The binder covered a patch of a DUF2695 domain-containing protein from Spirosoma, formed by helices and a short stretch of loop. This surface was rich in aspartate and glutamate, with leucine, phenylalanine and tryptophan side chains among the acids. The binder was a helical minibinder of 93 residues. All structures and shifts in binding described here were predicted by computation, and none was measured.

Target sequence: MNEKDKKKALKNQFKQQELNAFRQSLPISVDLFEQLFDFLDEHLDQETGVDFSLTRKFCDENDLNFATLQAWLIQNGAGDDAEVLWNVEEQFEKL

Starting binder sequence: MSFRELIVRLLTVDPDMSEETREKRRKLMEFAEEMAKGEITERQLKRLRRLSFLLALERGVPPEEFRRAFAQAPGDLSGELRRVVRLAREANQ

Here is the predicted structure of the unmutated complex.
């Protein structure tokens, strides 16, 4: 393995460690997050998105702990339902 | 309005635009630039539509007008997004 291949391998290992840490931090499954993003897309309009009311409804419908999910969303850049789509969904593109 | 006209409008900066809206425009531009580089996934297309819709609402595009325009997205979306990004950059100079 030449020096270029060693550097690439180490960079990939580091990226995988970061992705694994992100996956382990998730309060709900990746599949449930994808369902959340679709749910928000369906229900957001001019009169919503300034709080977490749609996320709460999603939690109620899926028997999820809203307080835990909301806290995680805030830590990861979303202060309301619209910011989940603007700031959080992109973090799942790497998976 | 056409798909091209819609997205260029969303990416064009207005003098009265709030800093919050400018940041959303910037994120949408960056995402469109990334999608323009290669083959577009279904997740990317869904996200493009979601972000464009939210910004369109903020910028006063009626929801039905948005839906009609976005439905006209061409089959070669990557090529179209390269053109749209170029046009938006020119409009913002």
């Amino acid at each position: 393995m030449n020096e270029k291949d060693k550097k690439k391998a180490l960079k990939n290992q580091f990226k995988q460690q970061e992705l694994n840490a992100f996956r382990q931090s998730l309060p709900i499954s990746v599949d449930l997050f994808e369902q959340l993003f679709d749910f928000l897309d369906e229900h957001l309009d001019q009169e919503t998105g300034v709080d977490f009311s749609l996320t709460r409804k999603f939690c109620d419908e899926n028997d999820l702990n809203f307080a835990t999910l909301q806290a995680w969303l805030i830590q990861n850049g979303a202060g309301d339902d619209a910011e989940v789509l603007w700031n959080v969904e992109e973090q799942f593109e790497k998976l | 309005m056409s798909f091209r006209e819609l997205i260029v409008r969303l990416l064009t900066v207005d003098p009265d635009m709030s800093e919050e809206t400018r940041e959303k425009r910037r994120k949408l531009m960056e995402f469109a630039e990334e999608m323009a580089k290669g083959e577009i996934t279904e997740r990317q297309l869904k996200r493009l539509r979601r972000l464009s819709f939210l910004l369109a609402l903020e910028r006063g595009v009626p929801p039905e007008e948005f839906r009609r325009a976005f439905a006209q997205a061409p089959g070669d979306l990557s090529g179209e997004l390269r053109r749209v990004v170029r046009l938006a950059r020119e409009a913002n100079q």

The binder's third helix made most of the contacts, with help from the second. Its arginines and lysines faced the target's acids, and its leucines gathered mainly around the target's Trp86. Each design was made from, and compared with, the best sequence up to that point, called the template.

For the R49E design, we expected binding to be weaker than the template's. Arg49, on the binder's third helix, had formed a salt bridge with the target's Asp41, whereas glutamate found no steady partner. The binder's Lys27 also lost its hydrogen bond to the backbone of the target's Trp86. Reversing the charge probably replaced an attraction to this acidic surface with a repulsion.

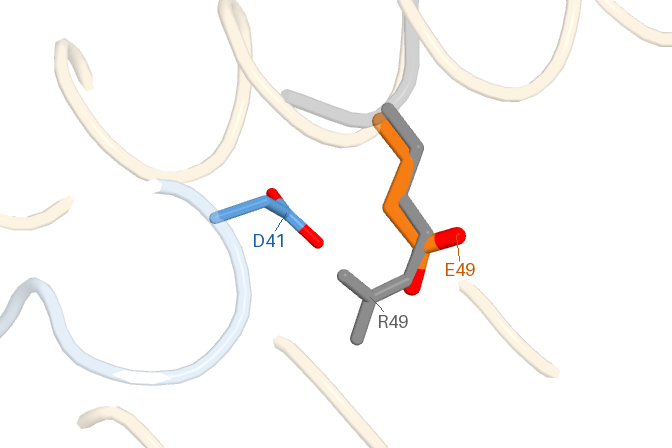
The R49E change beside the target's Asp41, with the old side chain in gray, the new one in orange and target residues in blue. Dashes in these pictures mark polar contacts in a single prediction; a bond that most other predictions lack is treated as absent in the text.

Benchmarked against the template, R50Y ranked far lower for predicted binding. One position along the helix, Arg50 had lain against the target's Phe37 and formed salt bridges with Asp38, Asp41 and Glu89. With tyrosine, the complex could not be modelled reliably, so there were no new contacts to read. A neutral ring presumably could not replace a positive group shared among neighbouring carboxylates.

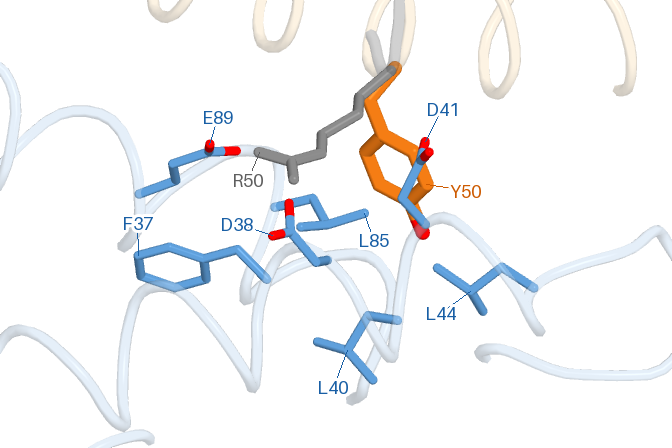
R50Y laid onto the earlier design's pose, with target residues including Phe37, Asp38, Asp41 and Glu89.

The next change was L54Y, and it gave a much looser predicted binder than the template. Leu54, a turn further along, had nestled against the target's Leu44, Leu85 and Trp86. The tyrosine design had no trustworthy placement on the target. This hydrophobic spot may have suited leucine too closely to accept a larger, rigid ring with a polar tip.

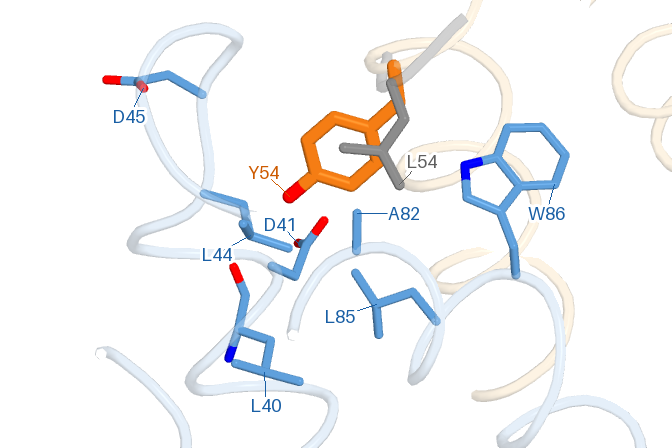
L54Y among target residues including Leu44, Leu85 and Trp86.

Engineered into the template, L51F loosened predicted binding. Leu51, also on the third helix, had rested on the target's Trp86, and phenylalanine touched both Trp86 and Leu85. However, the binder's Arg43 lost its salt bridge to Glu34, while Arg47 lost its hydrogen bond to the Leu85 backbone and its packing against Glu90. The bulkier ring may have nudged the helix, gaining a local contact at its neighbours' expense.

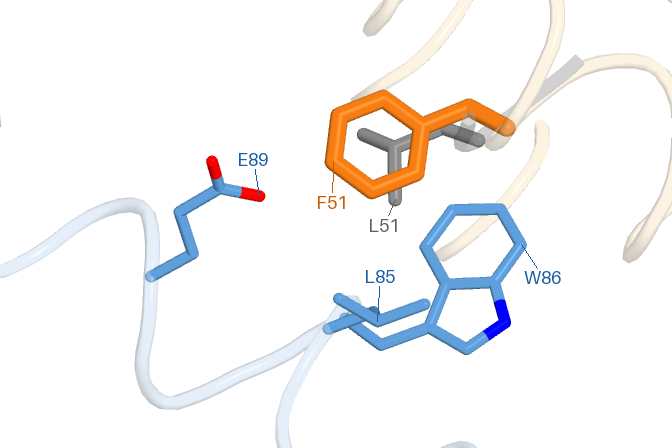
L51F next to the target's Leu85, Trp86 and Glu89.

Against the template, R50A likely lost on binding by a wide margin. Alanine removed both the charge that had engaged the target's Asp38, Asp41 and Glu89 and the long chain that had met Phe37, and no dependable complex emerged. Since so small a residue could hardly clash, the result suggested that arginine's own interactions were what mattered.

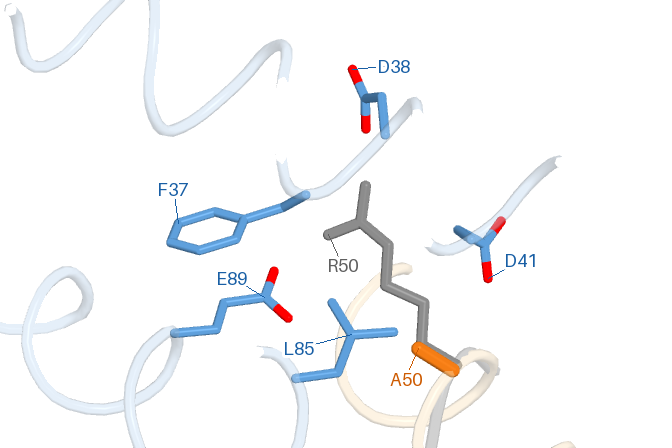
R50A laid onto the earlier design's pose, near the target's Phe37, Asp38, Asp41, Leu85 and Glu89.

Against the target, the R47Q form was predicted to perform far worse than the template. From the third helix, Arg47 had stretched along the target's Glu89 and Glu90, pairing with their charges and donating a hydrogen bond to the Leu85 backbone. The glutamine design's position on the target was uncertain. Glutamine can still donate hydrogen bonds, but it is shorter and neutral, which probably left it poorly matched to those glutamates.

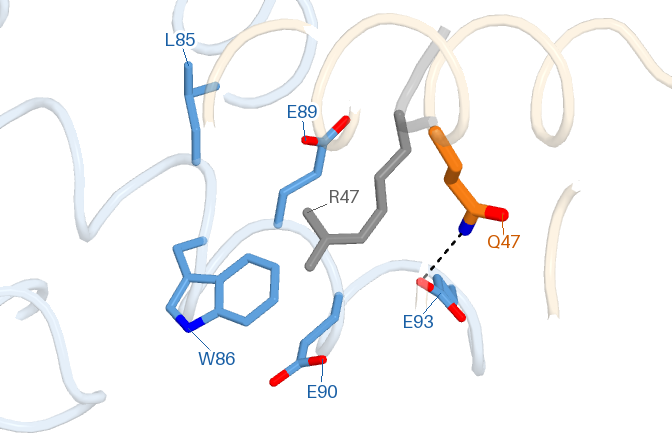
R47Q with the target's Leu85, Trp86, Glu89, Glu90 and Glu93.

With E58A, we expected binding on par with the template's. Neither glutamate nor alanine at this third-helix position kept a steady hold on the target. Elsewhere, the binder's Leu54 gained contact with Ala82 and its Val61 backbone bonded to Gln46, while Lys27 let go of Asn87 and Leu55 of Trp86. These shifts apparently balanced out, and the change was not kept.

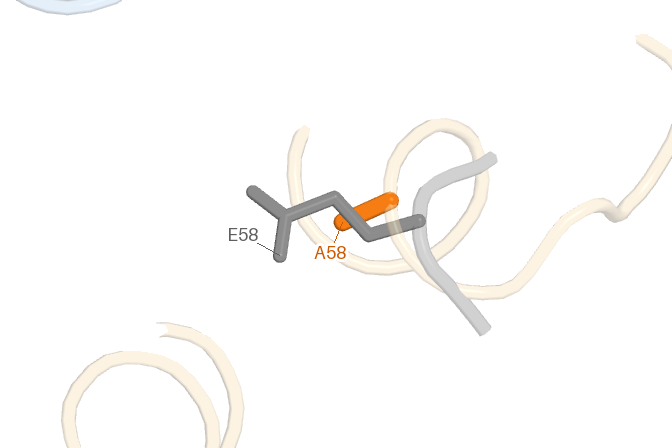
E58A, with no target residue close enough to be drawn.

Set beside the template, L54K ranked far lower for predicted binding. Lysine replaced the leucine that had sat against the target's Leu44, Leu85 and Trp86, and no convincing bound arrangement was found. Although the target was acidic, this spot was oily, and burying a charge there would be costly. Together with the tyrosine result, this pointed to a need for a compact, nonpolar side chain.

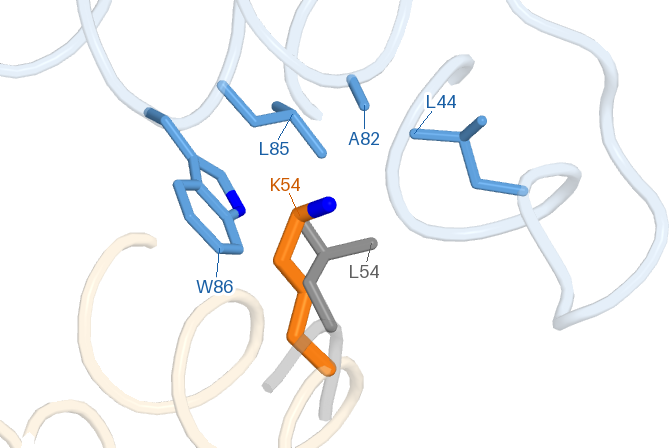
L54K facing the target's Leu44, Ala82, Leu85 and Trp86.

K46R and R47F were evaluated together, and the result was a looser predicted binder than the template. On the third helix, Lys46 had formed a salt bridge with the target's Asp38, which the new arginine only grazed. Phe47 lay against Glu89, Glu90 and Glu93, but lacked the salt bridges and backbone hydrogen bond of Arg47. Packing evidently did not make up for the lost polar contacts, though the cost could not be divided between the two changes.

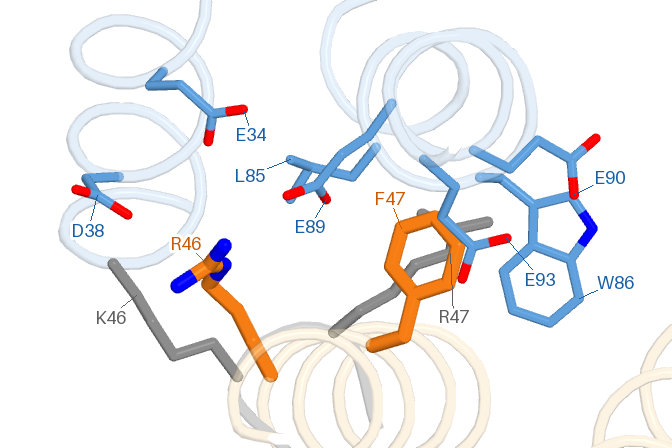
K46R and R47F with target residues including Asp38, Glu89, Glu90 and Glu93.

Introduced together into the template, I7M and E39P tightened predicted binding. Position 7 lay in the binder's first helix and position 39 in a loop, and neither had a steady target contact before or after. The contacts therefore did not explain the gain. Proline can stiffen a loop, and methionine can alter packing between helices, but neither change was tested alone. Both were carried into the new template.

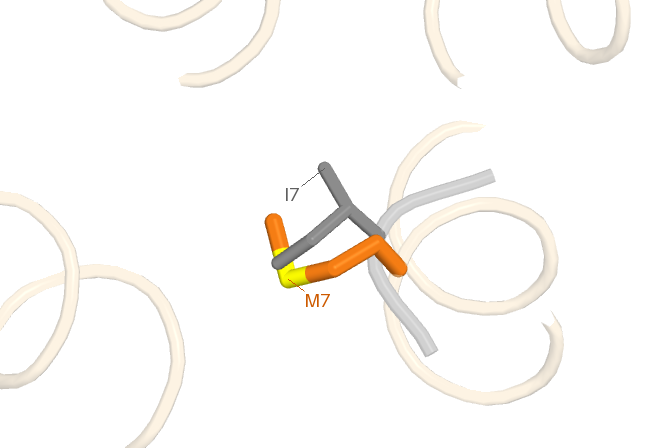
I7M, with no target residue near enough to be shown.

Against this template, L51K likely lost heavily on binding. Lysine still leaned on the target's Trp86, as leucine had, but the binder's Lys27 no longer packed against that tryptophan. Arg43 also lost its packing against Glu93, and Arg47 its hydrogen bond to the Leu85 backbone. As with phenylalanine, the disturbance spread to neighbouring contacts, suggesting that both leucine's size and its nonpolar character helped seat the helix.

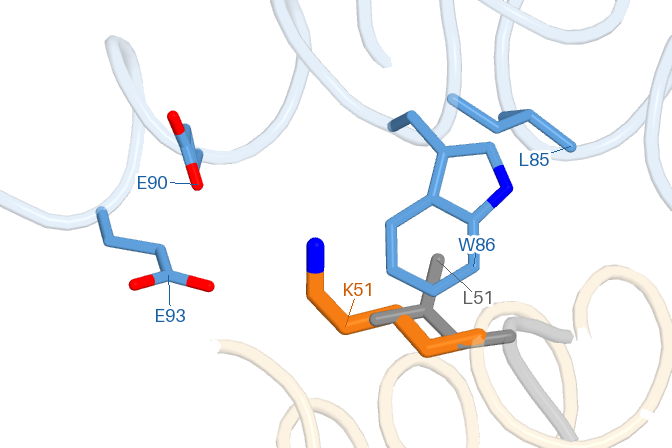
L51K near the target's Leu85, Trp86, Glu90 and Glu93.

On the target, the R50N form was modelled as performing far worse than the template. In this template, Arg50 had packed against the target's Phe37, Asp38 and Asp41, with salt bridges to Asp38 and Glu89. The asparagine design could not be placed with confidence. A short, neutral amide probably offered neither the reach nor the charge to link these acids.

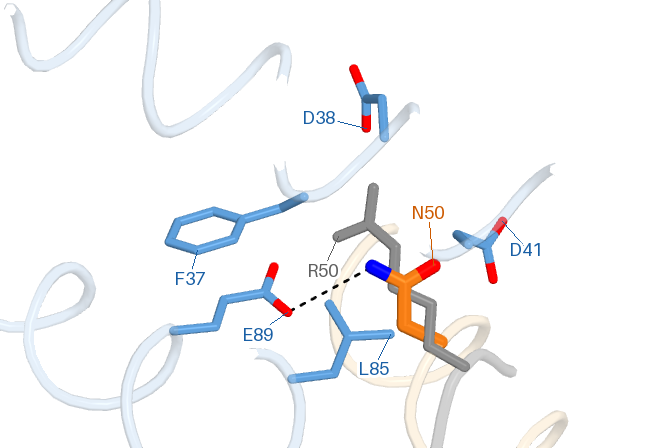
R50N with the target's Phe37, Asp38, Asp41, Leu85 and Glu89.

For the F53R design, we expected stronger binding than the template's. Phe53, on the third helix, had only brushed the target's Leu44. Arginine formed a salt bridge with Asp41 and hydrogen bonds to the backbones of Asp41 and Leu44. The binder's Arg47 also gained a salt bridge to Glu93, while giving up its bond to the Leu85 backbone. The gain plausibly came from replacing an underused ring with a long, charged hydrogen-bond donor where the target offered oxygens. This design became the template.

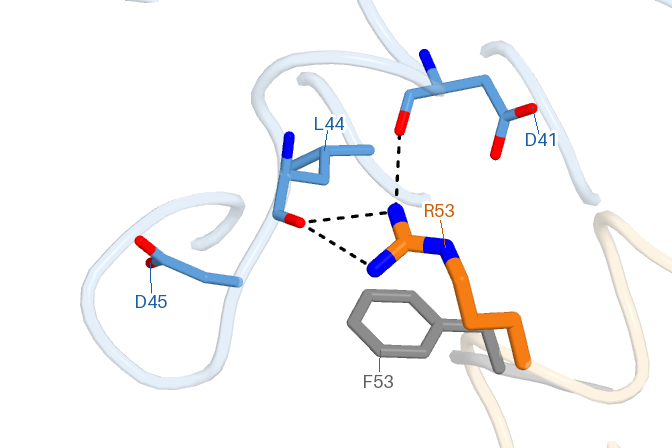
F53R beside the target's Asp41, Leu44 and Asp45.

Compared with that template, F31L ranked higher for predicted binding. Phe31, on the binder's second helix, had made only glancing contact with the target's Glu93, and leucine made no steady contact. No new interaction accounted for the improvement, although a smaller side chain might have let the helices settle more comfortably. The change was carried forward into the template.

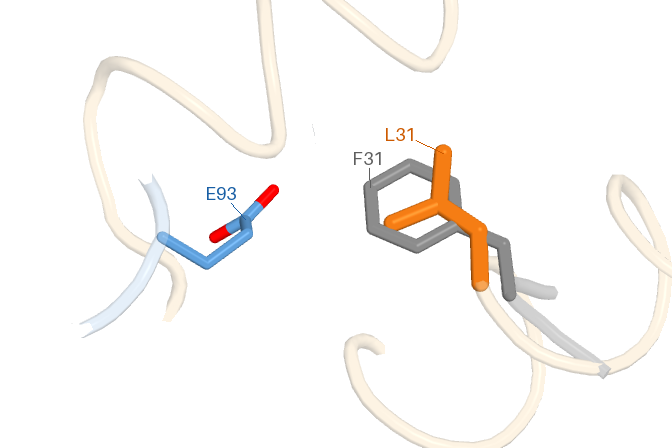
F31L near the target's Glu93.

The change evaluated next was R50Q, which yielded a far looser predicted binder than the template. Glutamine retained packing against the target's Asp41 and Leu85 and formed a hydrogen bond to Glu89. It lacked arginine's contact with Phe37 and its salt bridges to Asp38, Asp41 and Glu89. The binder's Arg47 picked up new polar contacts, but Arg43 came away from Phe92. Tyrosine, alanine, asparagine and glutamine all lacked arginine's charge, making that a likely common cause of their losses.

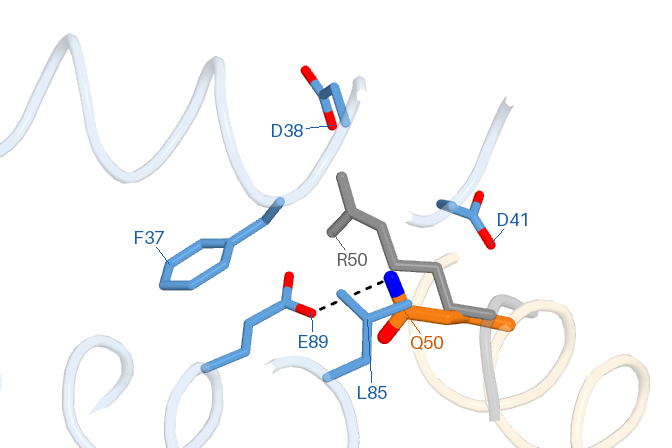
R50Q among the target's Phe37, Asp38, Asp41, Leu85 and Glu89.

Built into the template, R9F left predicted binding about the same. Position 9, in the binder's first helix, had no steady target contact as either arginine or phenylalanine. The binder's Lys27 gained packing against Asn87, to no evident benefit. A positive charge seemed to count for little when it had no partner on the target, and the change was not kept.

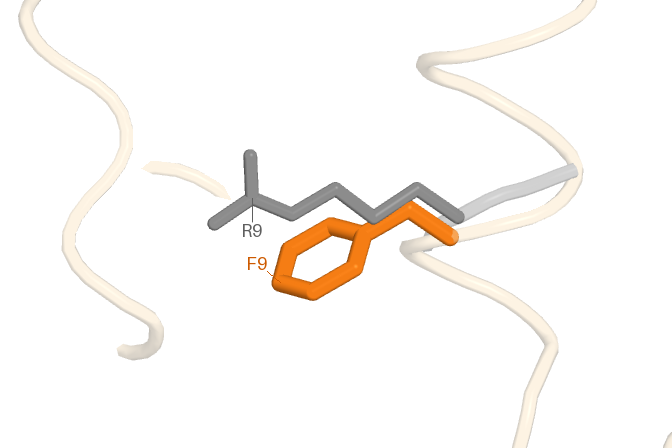
R9F, with no target residue within drawing distance.

The best design overall carried I7M, F31L, E39P and F53R. Its predicted binding ranked far above that of the starting binder, and its interface was modelled with confidence.

Final binder sequence: MSFRELMVRLLTVDPDMSEETREKRRKLMELAEEMAKGPITERQLKRLRRLSRLLALERGVPPEEFRRAFAQAPGDLSGELRRVVRLAREANQ

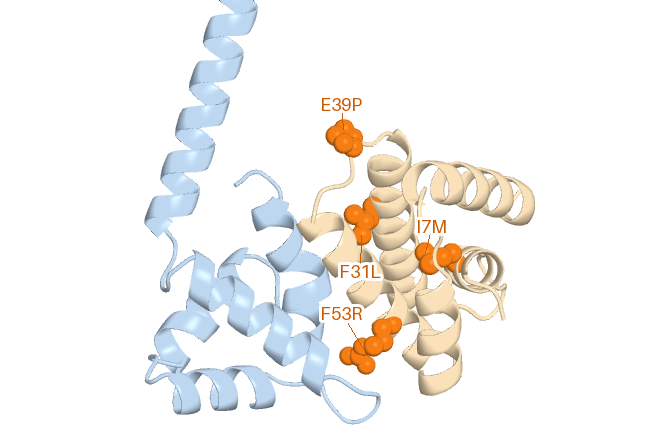
The whole final complex, with the target in pale blue, the binder in pale orange and the side chains that differ from the start as orange spheres.

The predictions favored long, positive side chains aimed at the target's acids. On the binder, that meant Arg50 among Asp38, Asp41 and Glu89, Arg47 along Glu89, Glu90 and Glu93, and Arg53 reaching Asp41 and the nearby backbone. The binder's Arg43 and Lys27 added salt bridges to Glu34 and Glu90 respectively, though neither was varied. Beside these charges, the predictions favored leucine at binder positions 51 and 54, fitted against the target's Leu85 and Trp86 and, for Leu54, also Leu44. Changes without steady target contacts could help too, for reasons that remained unclear. What the predictions argued against was a neutral residue at binder position 47 or 50, a negative charge at 49, and either an aromatic ring or a lysine at 51 or 54.